The target is a GIY-YIG domain-containing protein from Pseudomonadota.

Target sequence: MPAKAGIHGVSDQPFAWVYILASQKSGTLYVGVTTRLIERIAEHREGRAAGFTKRYKVDRLVHLEPFGDINDAIAREKGLKKWRRAWKVELIEKGNPDWRDLWYDLNR

Starting nanobody, numbered sequentially along the chain: QVQLQESGGGLVQPGGSLRLSCAASGFTGPPWMPSWVRQAPGEGREWVSSILTINDITYYDDSVKGRFTIARDNVKNTLYLLMDSLKSDDTAVYYCTTAKVNRRGLKIEYVWGQGTQVTVSS

A model of the two together, with the target as the first chain:
């Protein structure tokens, strides 16, 4: 507990998120991690995030997981990137069976 | 304006149980991540648990997993924390908090309650 007090002790909770973007329902997936969720997703949606997500228009937010510790979030993100596609799809559909764009739920 | 008020804290013996409540008012839409955070004397704030309202999936810090349960009642706009098997290490002021998205600034803004004291001592 005390070992995590640095960043935790001065900022809002949770500190970090793991997220999955999709190009469409059952489409191309991207797994990411961030401490600034709204800003980061907006970057993807506006085509300002370089590389893969811009190239393949992977900008629909379909899955979120909060974390109180950035290191736990990074470990989760690394694990998810190694998962088979079918397992990621199952994870998404457990909480979001219709693959709704969660961006709009965040901004309600 | 969103306002949060915690209640249900108190003094309890180790192994005991408490139910905390957080009454919310002034909501104009569903909060997307109602949460509990605690702060022990002389320490920083520690995230305890959250619900993602989009799918009602719950998340817990490892220190409370299996002992605490977060729940919400959307009709009453009330967030709960059911605490079982309490330990002295759980002694803290417990805060409820929720996020409000500021689209103009692309920020998450948190609203906090005043807190309720939980003391676990023999």
């Amino acid at each position: 507990m005390p070992a995590k007090a640095g960043i935790h002790g001065v900022s809002d909770q949770p500190f970090a998120w793991v997220y999955i973007l999709a190009s469409q329902k059952s489409g191309t997936l991207y797994v990411g991690v961030t401490t600034r969720l709204i800003e980061r997703i907006a970057e993807h949606r506006e085509g300002r995030a370089a590389g893969f997500t811009k190239r393949y228009k992977v900008d629909r937010l379909v899955h979120l997981e909060p974390f109180g510790d950035i290191n736990d979030a990074i470990a989760r993100e690394k694990g998810l990137k190694k998962w088979r596609r079918a397992w990621k799809v199952e994870l998404i559909e457990k909480g979001n069976p219709d693959w709704r764009d969660l961006w709009y739920d965040l901004n309600r | 304006q969103v306002q949060l008020q915690e209640s249900g804290g108190g003094l309890v013996q180790p192994g005991g149980s408490l139910r905390l409540s957080c009454a919310a008012s002034g909501f104009t839409g569903p909060p997307w991540m109602p949460s509990w955070v605690r702060q022990a004397p002389g320490e920083g704030r520690e995230w305890v648990s959250s619900i993602l309202t989009i799918n009602d999936i719950t998340y817990y810090d490892d220190s409370v997993k299996g002992r605490f349960t977060i729940a919400r009642d959307n009709v009453k706009n009330t967030l709960y924390l059911l605490m079982d098997s309490l330990k002295s290490d759980d002694t803290a002021v417990y805060y409820c908090t929720t996020a409000k998205v500021n689209r103009r600034g692309l920020k998450i803004e948190y609203v906090w309650g005043q807190g309720t004291q939980v003391t676990v001592s023999s």

All structures and binding changes here are computational predictions, and none has been confirmed by measurement.

## Mutant 1: N55D/Y59L/Y110T

With N55D/Y59L/Y110T, the nanobody is predicted to grip the target far worse than the starting design, our first template. In the template's CDR2, N55 grazes target G95, while Y59 hydrogen-bonds to the backbone of target L64 and rests on E65 and P66. In CDR3, Y110 lies against target D12 and Q13. The mutant loses two aromatic rings and adds a charge, but it has no reliable pose, and the blame cannot be divided.

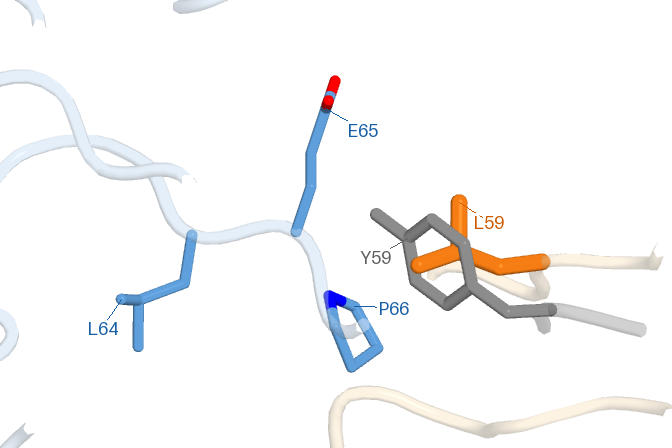
Y59L near target L64, E65 and P66, with the old side chain in gray, the new one in orange and target residues in blue. Only one of the repeated predictions is pictured each time, with dashes for its possible hydrogen bonds; some don't hold up in repeat predictions, and the text doesn't count them.

## Mutant 2: I54Y/N55V/V101M

Once I54Y/N55V/V101M is in place, the nanobody is expected to bind more loosely. The template's I54 sits against target L102 and D105, and its V101, in CDR3, against target I38 and L106. Both become larger, while binder position 55 loses its polar amide. Crowding is plausible, though there is no trustworthy pose to confirm it. The template stays.

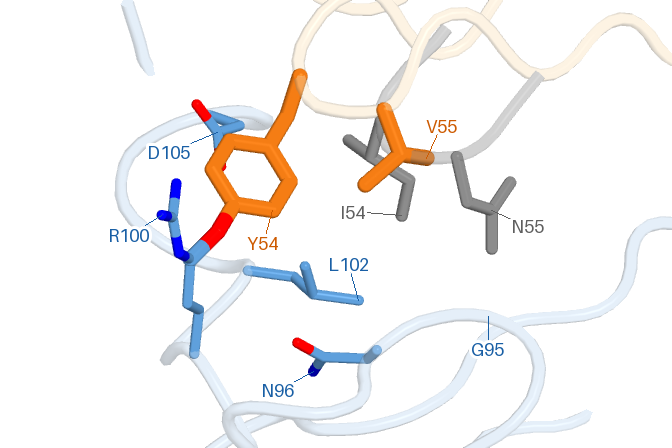
I54Y and N55V beside target G95, L102 and D105.

## Mutant 3: Y59L

The Y59L mutant is predicted to bind on par with the template, and is not kept. Leucine gives up tyrosine's hydrogen bond to target L64 and, in a shifted pose, meets target F15, P66 and F67. Binder I57 and K100 pick up target P66 and R108, respectively, while binder M33 leaves P66 and W47 leaves target G68. These trades may cancel, and Y59L alone cannot account for mutant 1.

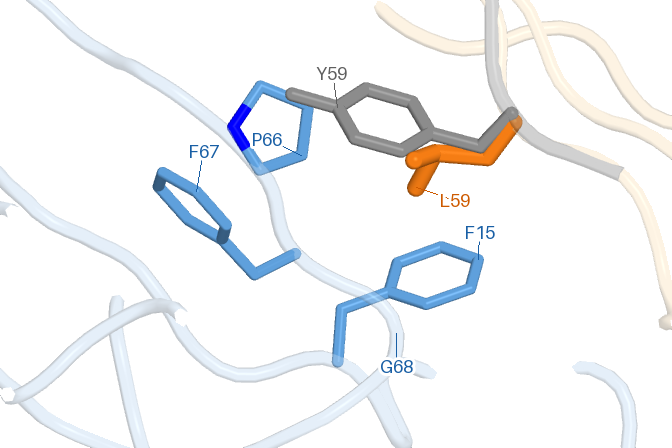
Y59L among target F15, P66, F67 and G68, with the old binder laid onto the new pose.

## Mutant 4: W32F

The predicted call on W32F is that it enhances binding. In CDR1, tryptophan touches target W17, L37 and L106. Phenylalanine keeps W17 and L106 and exchanges L37 for target L64, while binder V101 gains target N107. The smaller ring may settle more comfortably into this hydrophobic patch. This mutant becomes the template.

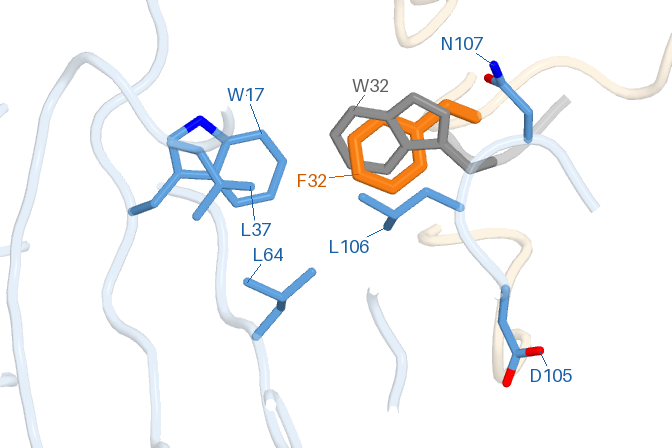
W32F among target W17, L37, L64 and L106.

## Mutant 5: P30K/F32I/L106D

Given P30K/F32I/L106D, predicted binding drops. Binder P30 rests on target R108, whereas lysine finds no steady partner. I32 keeps only target L106, losing the ring's contacts with W17 and L64. The binder's own L106, in CDR3, lies against target E39, an unpromising neighbor for aspartate, which only skims it and I38. The pose shifts too, and any of these changes could contribute.

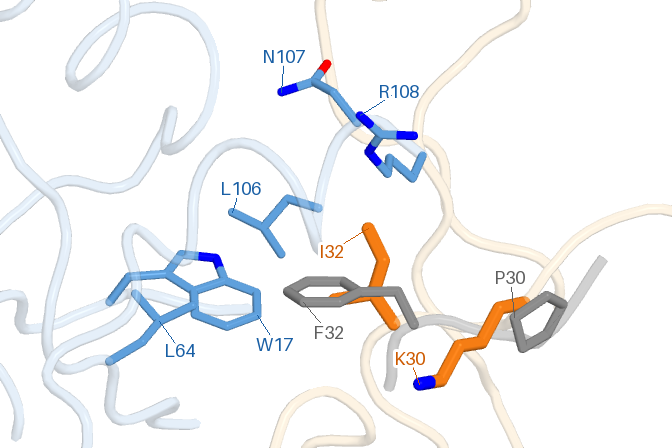
F32I and P30K near target W17, L64, L106 and R108.

## Mutant 6: N55D

With N55D, the modelled nanobody grips the target far worse. Asparagine sits against target G95, and the aspartate version cannot be placed with confidence. The two side chains are nearly the same shape, so the likely trouble is the new negative charge or the loss of a hydrogen-bond donor close to the target backbone. This mutation may also explain much of mutant 1.

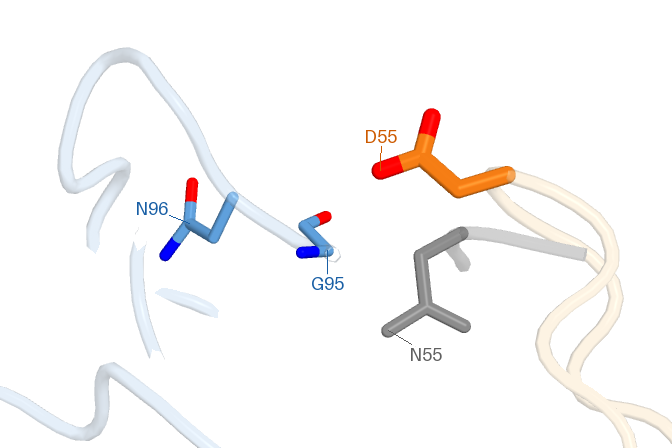
N55D beside target G95 and N96, with the mutant laid onto the earlier design's pose.

## Mutant 7: K107F

Once K107F is made, the nanobody is predicted to bind far more loosely. This CDR3 lysine only brushes target I38, and the mutant yields no dependable pose, so the contacts do not explain the loss. Perhaps a largely exposed position suits a charged side chain better than a greasy ring.

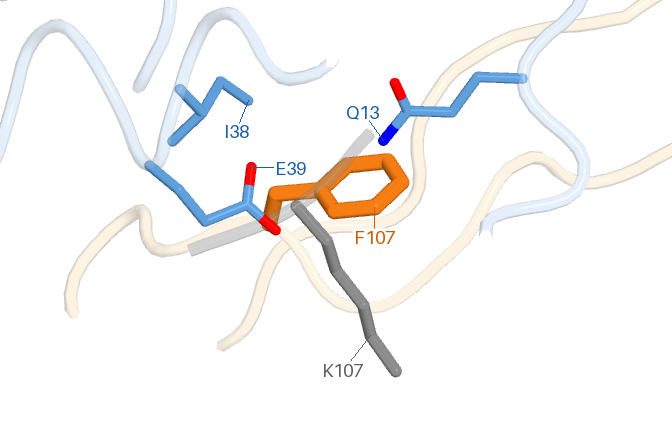
K107F near target Q13, I38 and E39.

## Mutant 8: F32Y/S35D/Y110N

The F32Y/S35D/Y110N mutant is expected to show much weaker binding than the template. It adds a hydroxyl to the ring facing target W17, L64 and L106, puts a charge where binder S35 grazes target F15, and removes the ring lying on target D12 and F15. Each brings more polarity to hydrophobic surface, a plausible cost, but no convincing pose emerges to separate them.

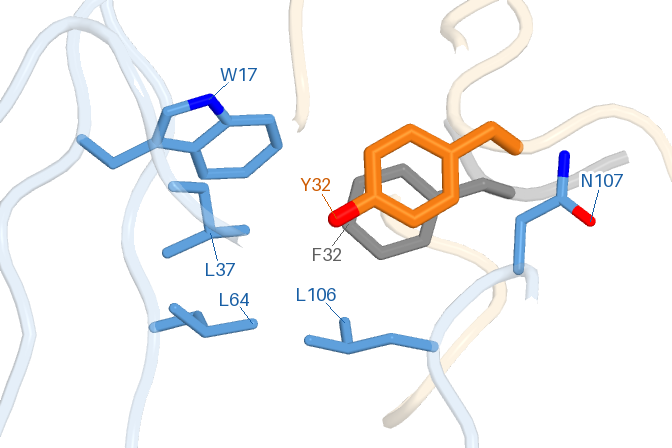
F32Y among target W17, L37, L64 and L106.

## Mutant 9: N55Y

For N55Y, the prediction is reduced binding. Tyrosine still rests on target G95, as asparagine does, but nearby binder L52 loses its contact with target L64. The bulky ring may nudge CDR2 out of position. At this site, the extra size appears to cost less than aspartate's charge.

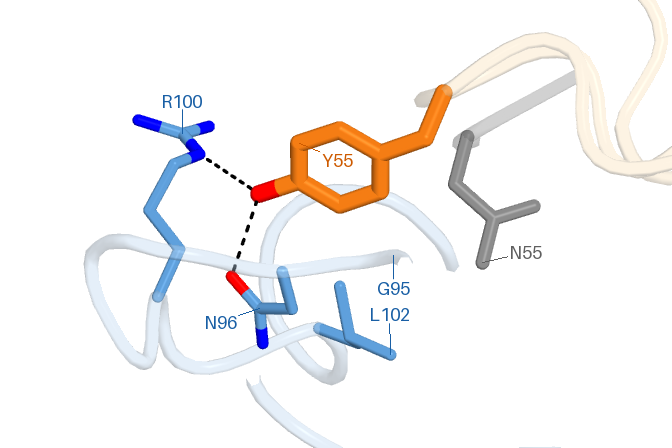
N55Y beside target G95, N96, R100 and L102.

## Mutant 10: G29T/I57L/K100S

Given G29T/I57L/K100S, computed binding rises, and all three mutations join W32F in the template. The contacts offer no explanation. Before and after, binder position 29 has no steady partner, 57 just reaches target G95, and 100 just reaches target N107. Replacing glycine might stiffen CDR1, but no mutation here is tested alone.

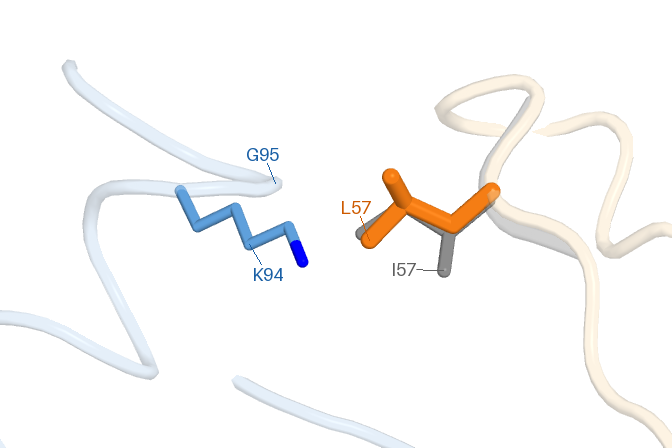
I57L beside target K94 and G95.

## Mutant 11: Y110N

With Y110N, the nanobody's predicted grip is far worse. In the current template, Y110 covers target P14 and F15, both natural partners for an aromatic ring. Small, polar asparagine probably cannot replace that surface, and the mutant has no reliable pose. Mutants 1 and 8 also lack this tyrosine, but here its loss is isolated.

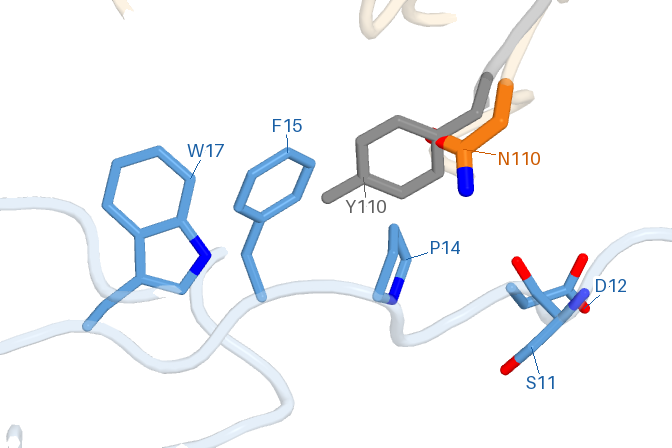
Y110N near target D12, P14 and F15, with the mutant laid onto the earlier design's pose.

## Mutant 12: P34M/R103K/G105L

Once P34M/R103K/G105L is introduced, the nanobody is predicted to bind far more tightly, and this becomes the template. Binder R103 leans on target W103 and hydrogen-bonds to its backbone, while lysine makes the same kinds of contact with target N107. Binder positions 34 and 105 have no steady target contact before or after.

Elsewhere, binder S35 and T97 settle onto target F15, although F32 loses target L64 and L52 loses target W17 and L64. The loops may be reseating, and the credit belongs to the three mutations together.

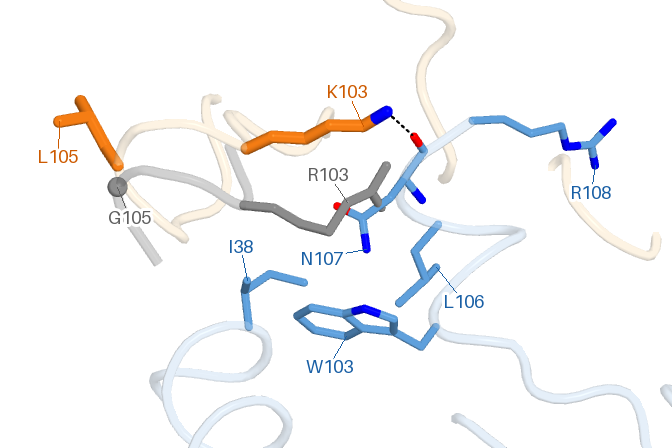
R103K and G105L near target I38, W103 and N107.

## Mutant 13: M33L/S50D/Y110L

The M33L/S50D/Y110L mutant is expected to bind more weakly than the template. Binder L33 retains methionine's partners, target F15, W17 and P66. D50 presses a charge against target P66, which serine only grazes, and L110 meets target Q13 in place of P14 and F15. As the pose shifts, binder S35 and T97 also leave F15, so poorer coverage of that ring is a reasonable suspect.

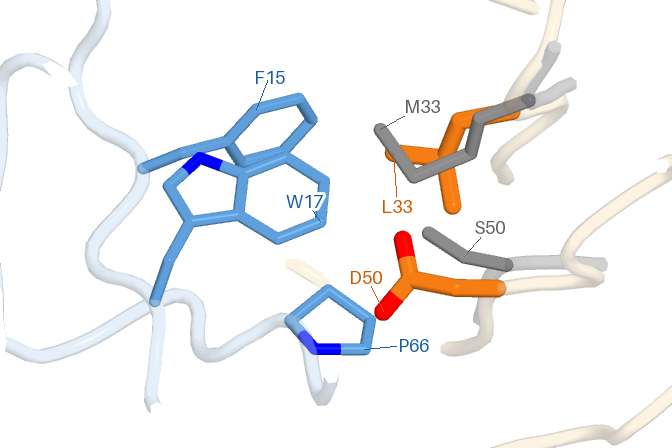
M33L and S50D beside target F15, W17 and P66.

## Mutant 14: F32W/S50N/N55P

The predicted call on F32W/S50N/N55P is sharply reduced binding. Binder W32 and P55 each add target L64 to the existing contacts, N50 rests on target P66, and D56 gains a backbone hydrogen bond with target G95. However, binder M33 loses P66, and S35 and T97 lose target F15. Undoing W32F and constraining CDR2 with proline could both hurt. New contacts are no guarantee of a better design.

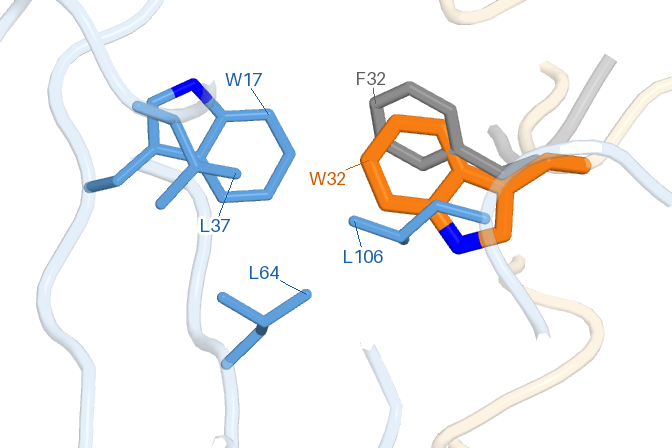
F32W among target W17, L37, L64 and L106.

## Mutant 15: K103L

Given K103L, predicted binding stays level, and the template keeps lysine. Leucine gives up the hydrogen bond to the backbone of target N107 but lies against both N107 and W103, while binder L57 gains target K94. Either packing compensates, or the charge and hydrogen bond matter little. That cautions against crediting mutant 12 to lysine's hydrogen bond.

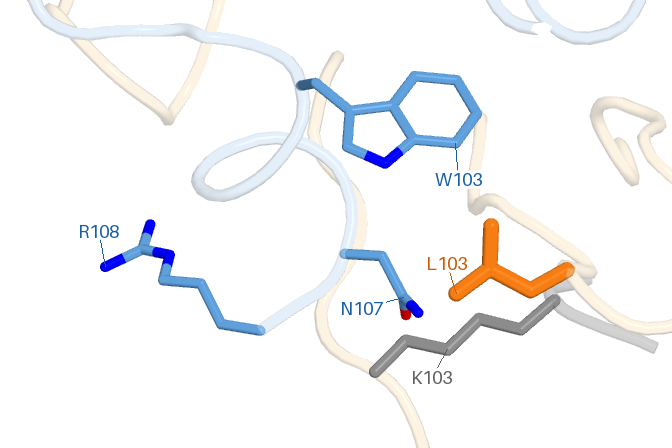
K103L beside target W103, N107 and R108.

## Mutant 16: I54T/N55M/L106I

With I54T/N55M/L106I, the modelled grip is worse. At binder position 54, threonine keeps target D105 but trades hydrophobic L102 for R108. M55 reaches target L102 and leaves G95, while binder I106 only skims target I38, on which leucine rests. The CDR2 changes are plausible culprits, given the sensitivity of position 55, though none of the three is isolated.

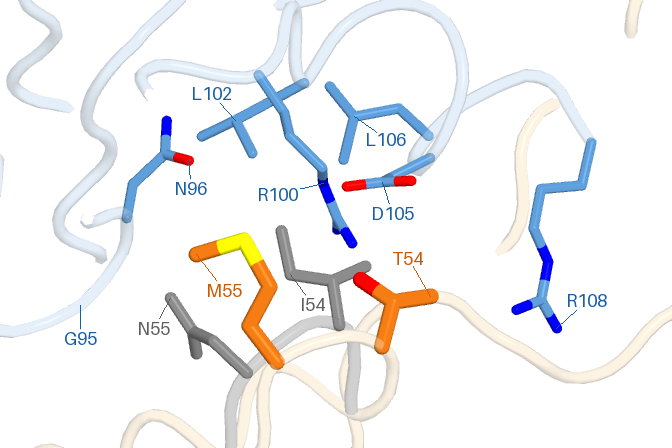
I54T and N55M near target G95, L102, D105 and R108.

## Mutant 17: L106H

Once L106H is in place, the nanobody is predicted to bind as before, so the template stands. Leucine's contact with target I38 gives way to light touches on target I38, E39, A42 and E46. Accepting a more polar ring suggests that this position contributes only modestly.

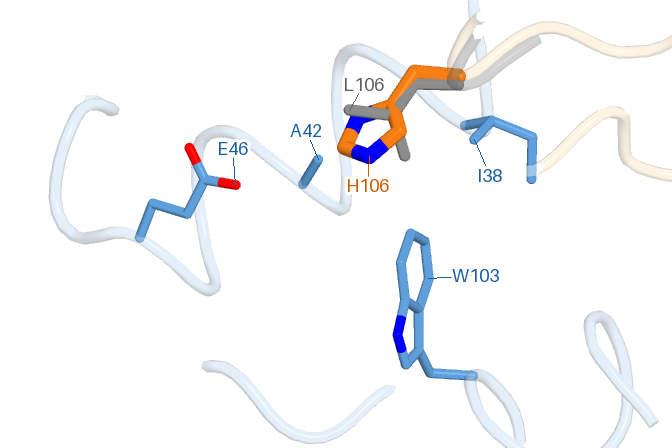
L106H near target I38, A42 and E46.

## Mutant 18: I108P

The I108P mutant is expected to bind on par with the template, and is not carried forward. In CDR3, isoleucine spans target W17, L37 and I38, whereas proline reaches only I38. Binder T97 also loses target F15. Gains elsewhere may compensate: binder P31 forms a backbone hydrogen bond to target R108, W47 meets target F67, and L52 meets target W17.

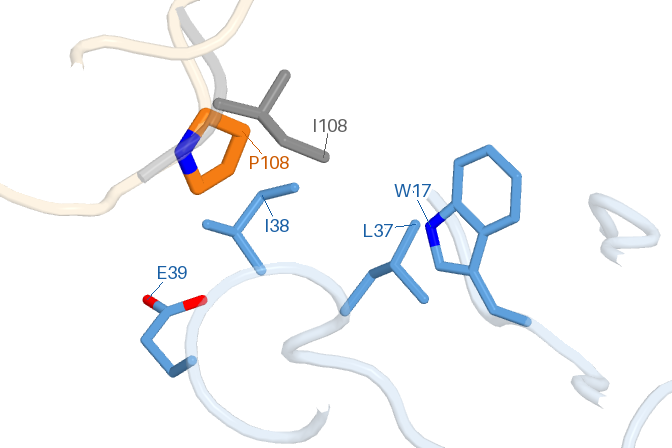
I108P beside target W17, L37 and I38.

## Mutant 19: L52D/T97P/L106F

Given L52D/T97P/L106F, predicted binding drops steeply. Binder F106 extends beyond target I38 to E39 and A42, but D52 loses leucine's light touch on target L64, P97 leaves target F15, and I54 comes off target L102. A charge near hydrophobic surface, or a proline distorting the base of CDR3, may outweigh anything the larger ring adds.

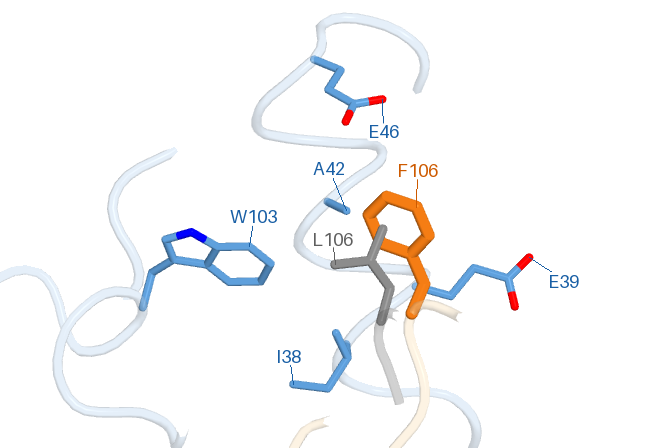
L106F near target I38, E39 and A42.

## The best design and what the target wants

The top-ranked design is mutant 12, which carries G29T/W32F/P34M/I57L/K100S/R103K/G105L. It has a confidently modelled interface and is predicted to bind far better than the start.

Final sequence: QVQLQESGGGLVQPGGSLRLSCAASGFTTPPFMMSWVRQAPGEGREWVSSILTINDLTYYDDSVKGRFTIARDNVKNTLYLLMDSLKSDDTAVYYCTTASVNKRLLKIEYVWGQGTQVTVSS

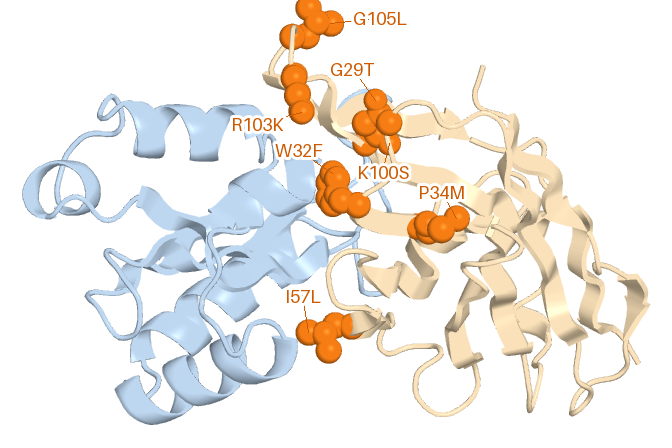
The final complex, with the target in pale blue, the binder in pale orange and side chains that differ from the start as orange spheres.

The predictions favor hydrophobic coverage of target P14, F15, W17 and L106. On the binder, that means tyrosine at 110 and phenylalanine in preference to tryptophan at 32, both supported by single mutations. Binder M33, S35, W47 and T97 surround target F15, while I54 covers target L102 and V101 covers target I38 and L106, though none of these is tested alone.

They also favor a small neutral asparagine at binder position 55, against target G95, and keeping lysine at 107 despite its slight contact. G29T/I57L/K100S and P34M/R103K/G105L are best kept as sets. There is more freedom at binder positions 59 and 103, which accept leucine, at 106, which accepts histidine, and at 108, which accepts proline.

The clearest changes to avoid, by these predictions, are aspartate or tyrosine at binder position 55, phenylalanine at 107 and a small polar residue at 110. Every mutant that introduces an aspartate also ranks lower, although only N55D shows that effect on its own.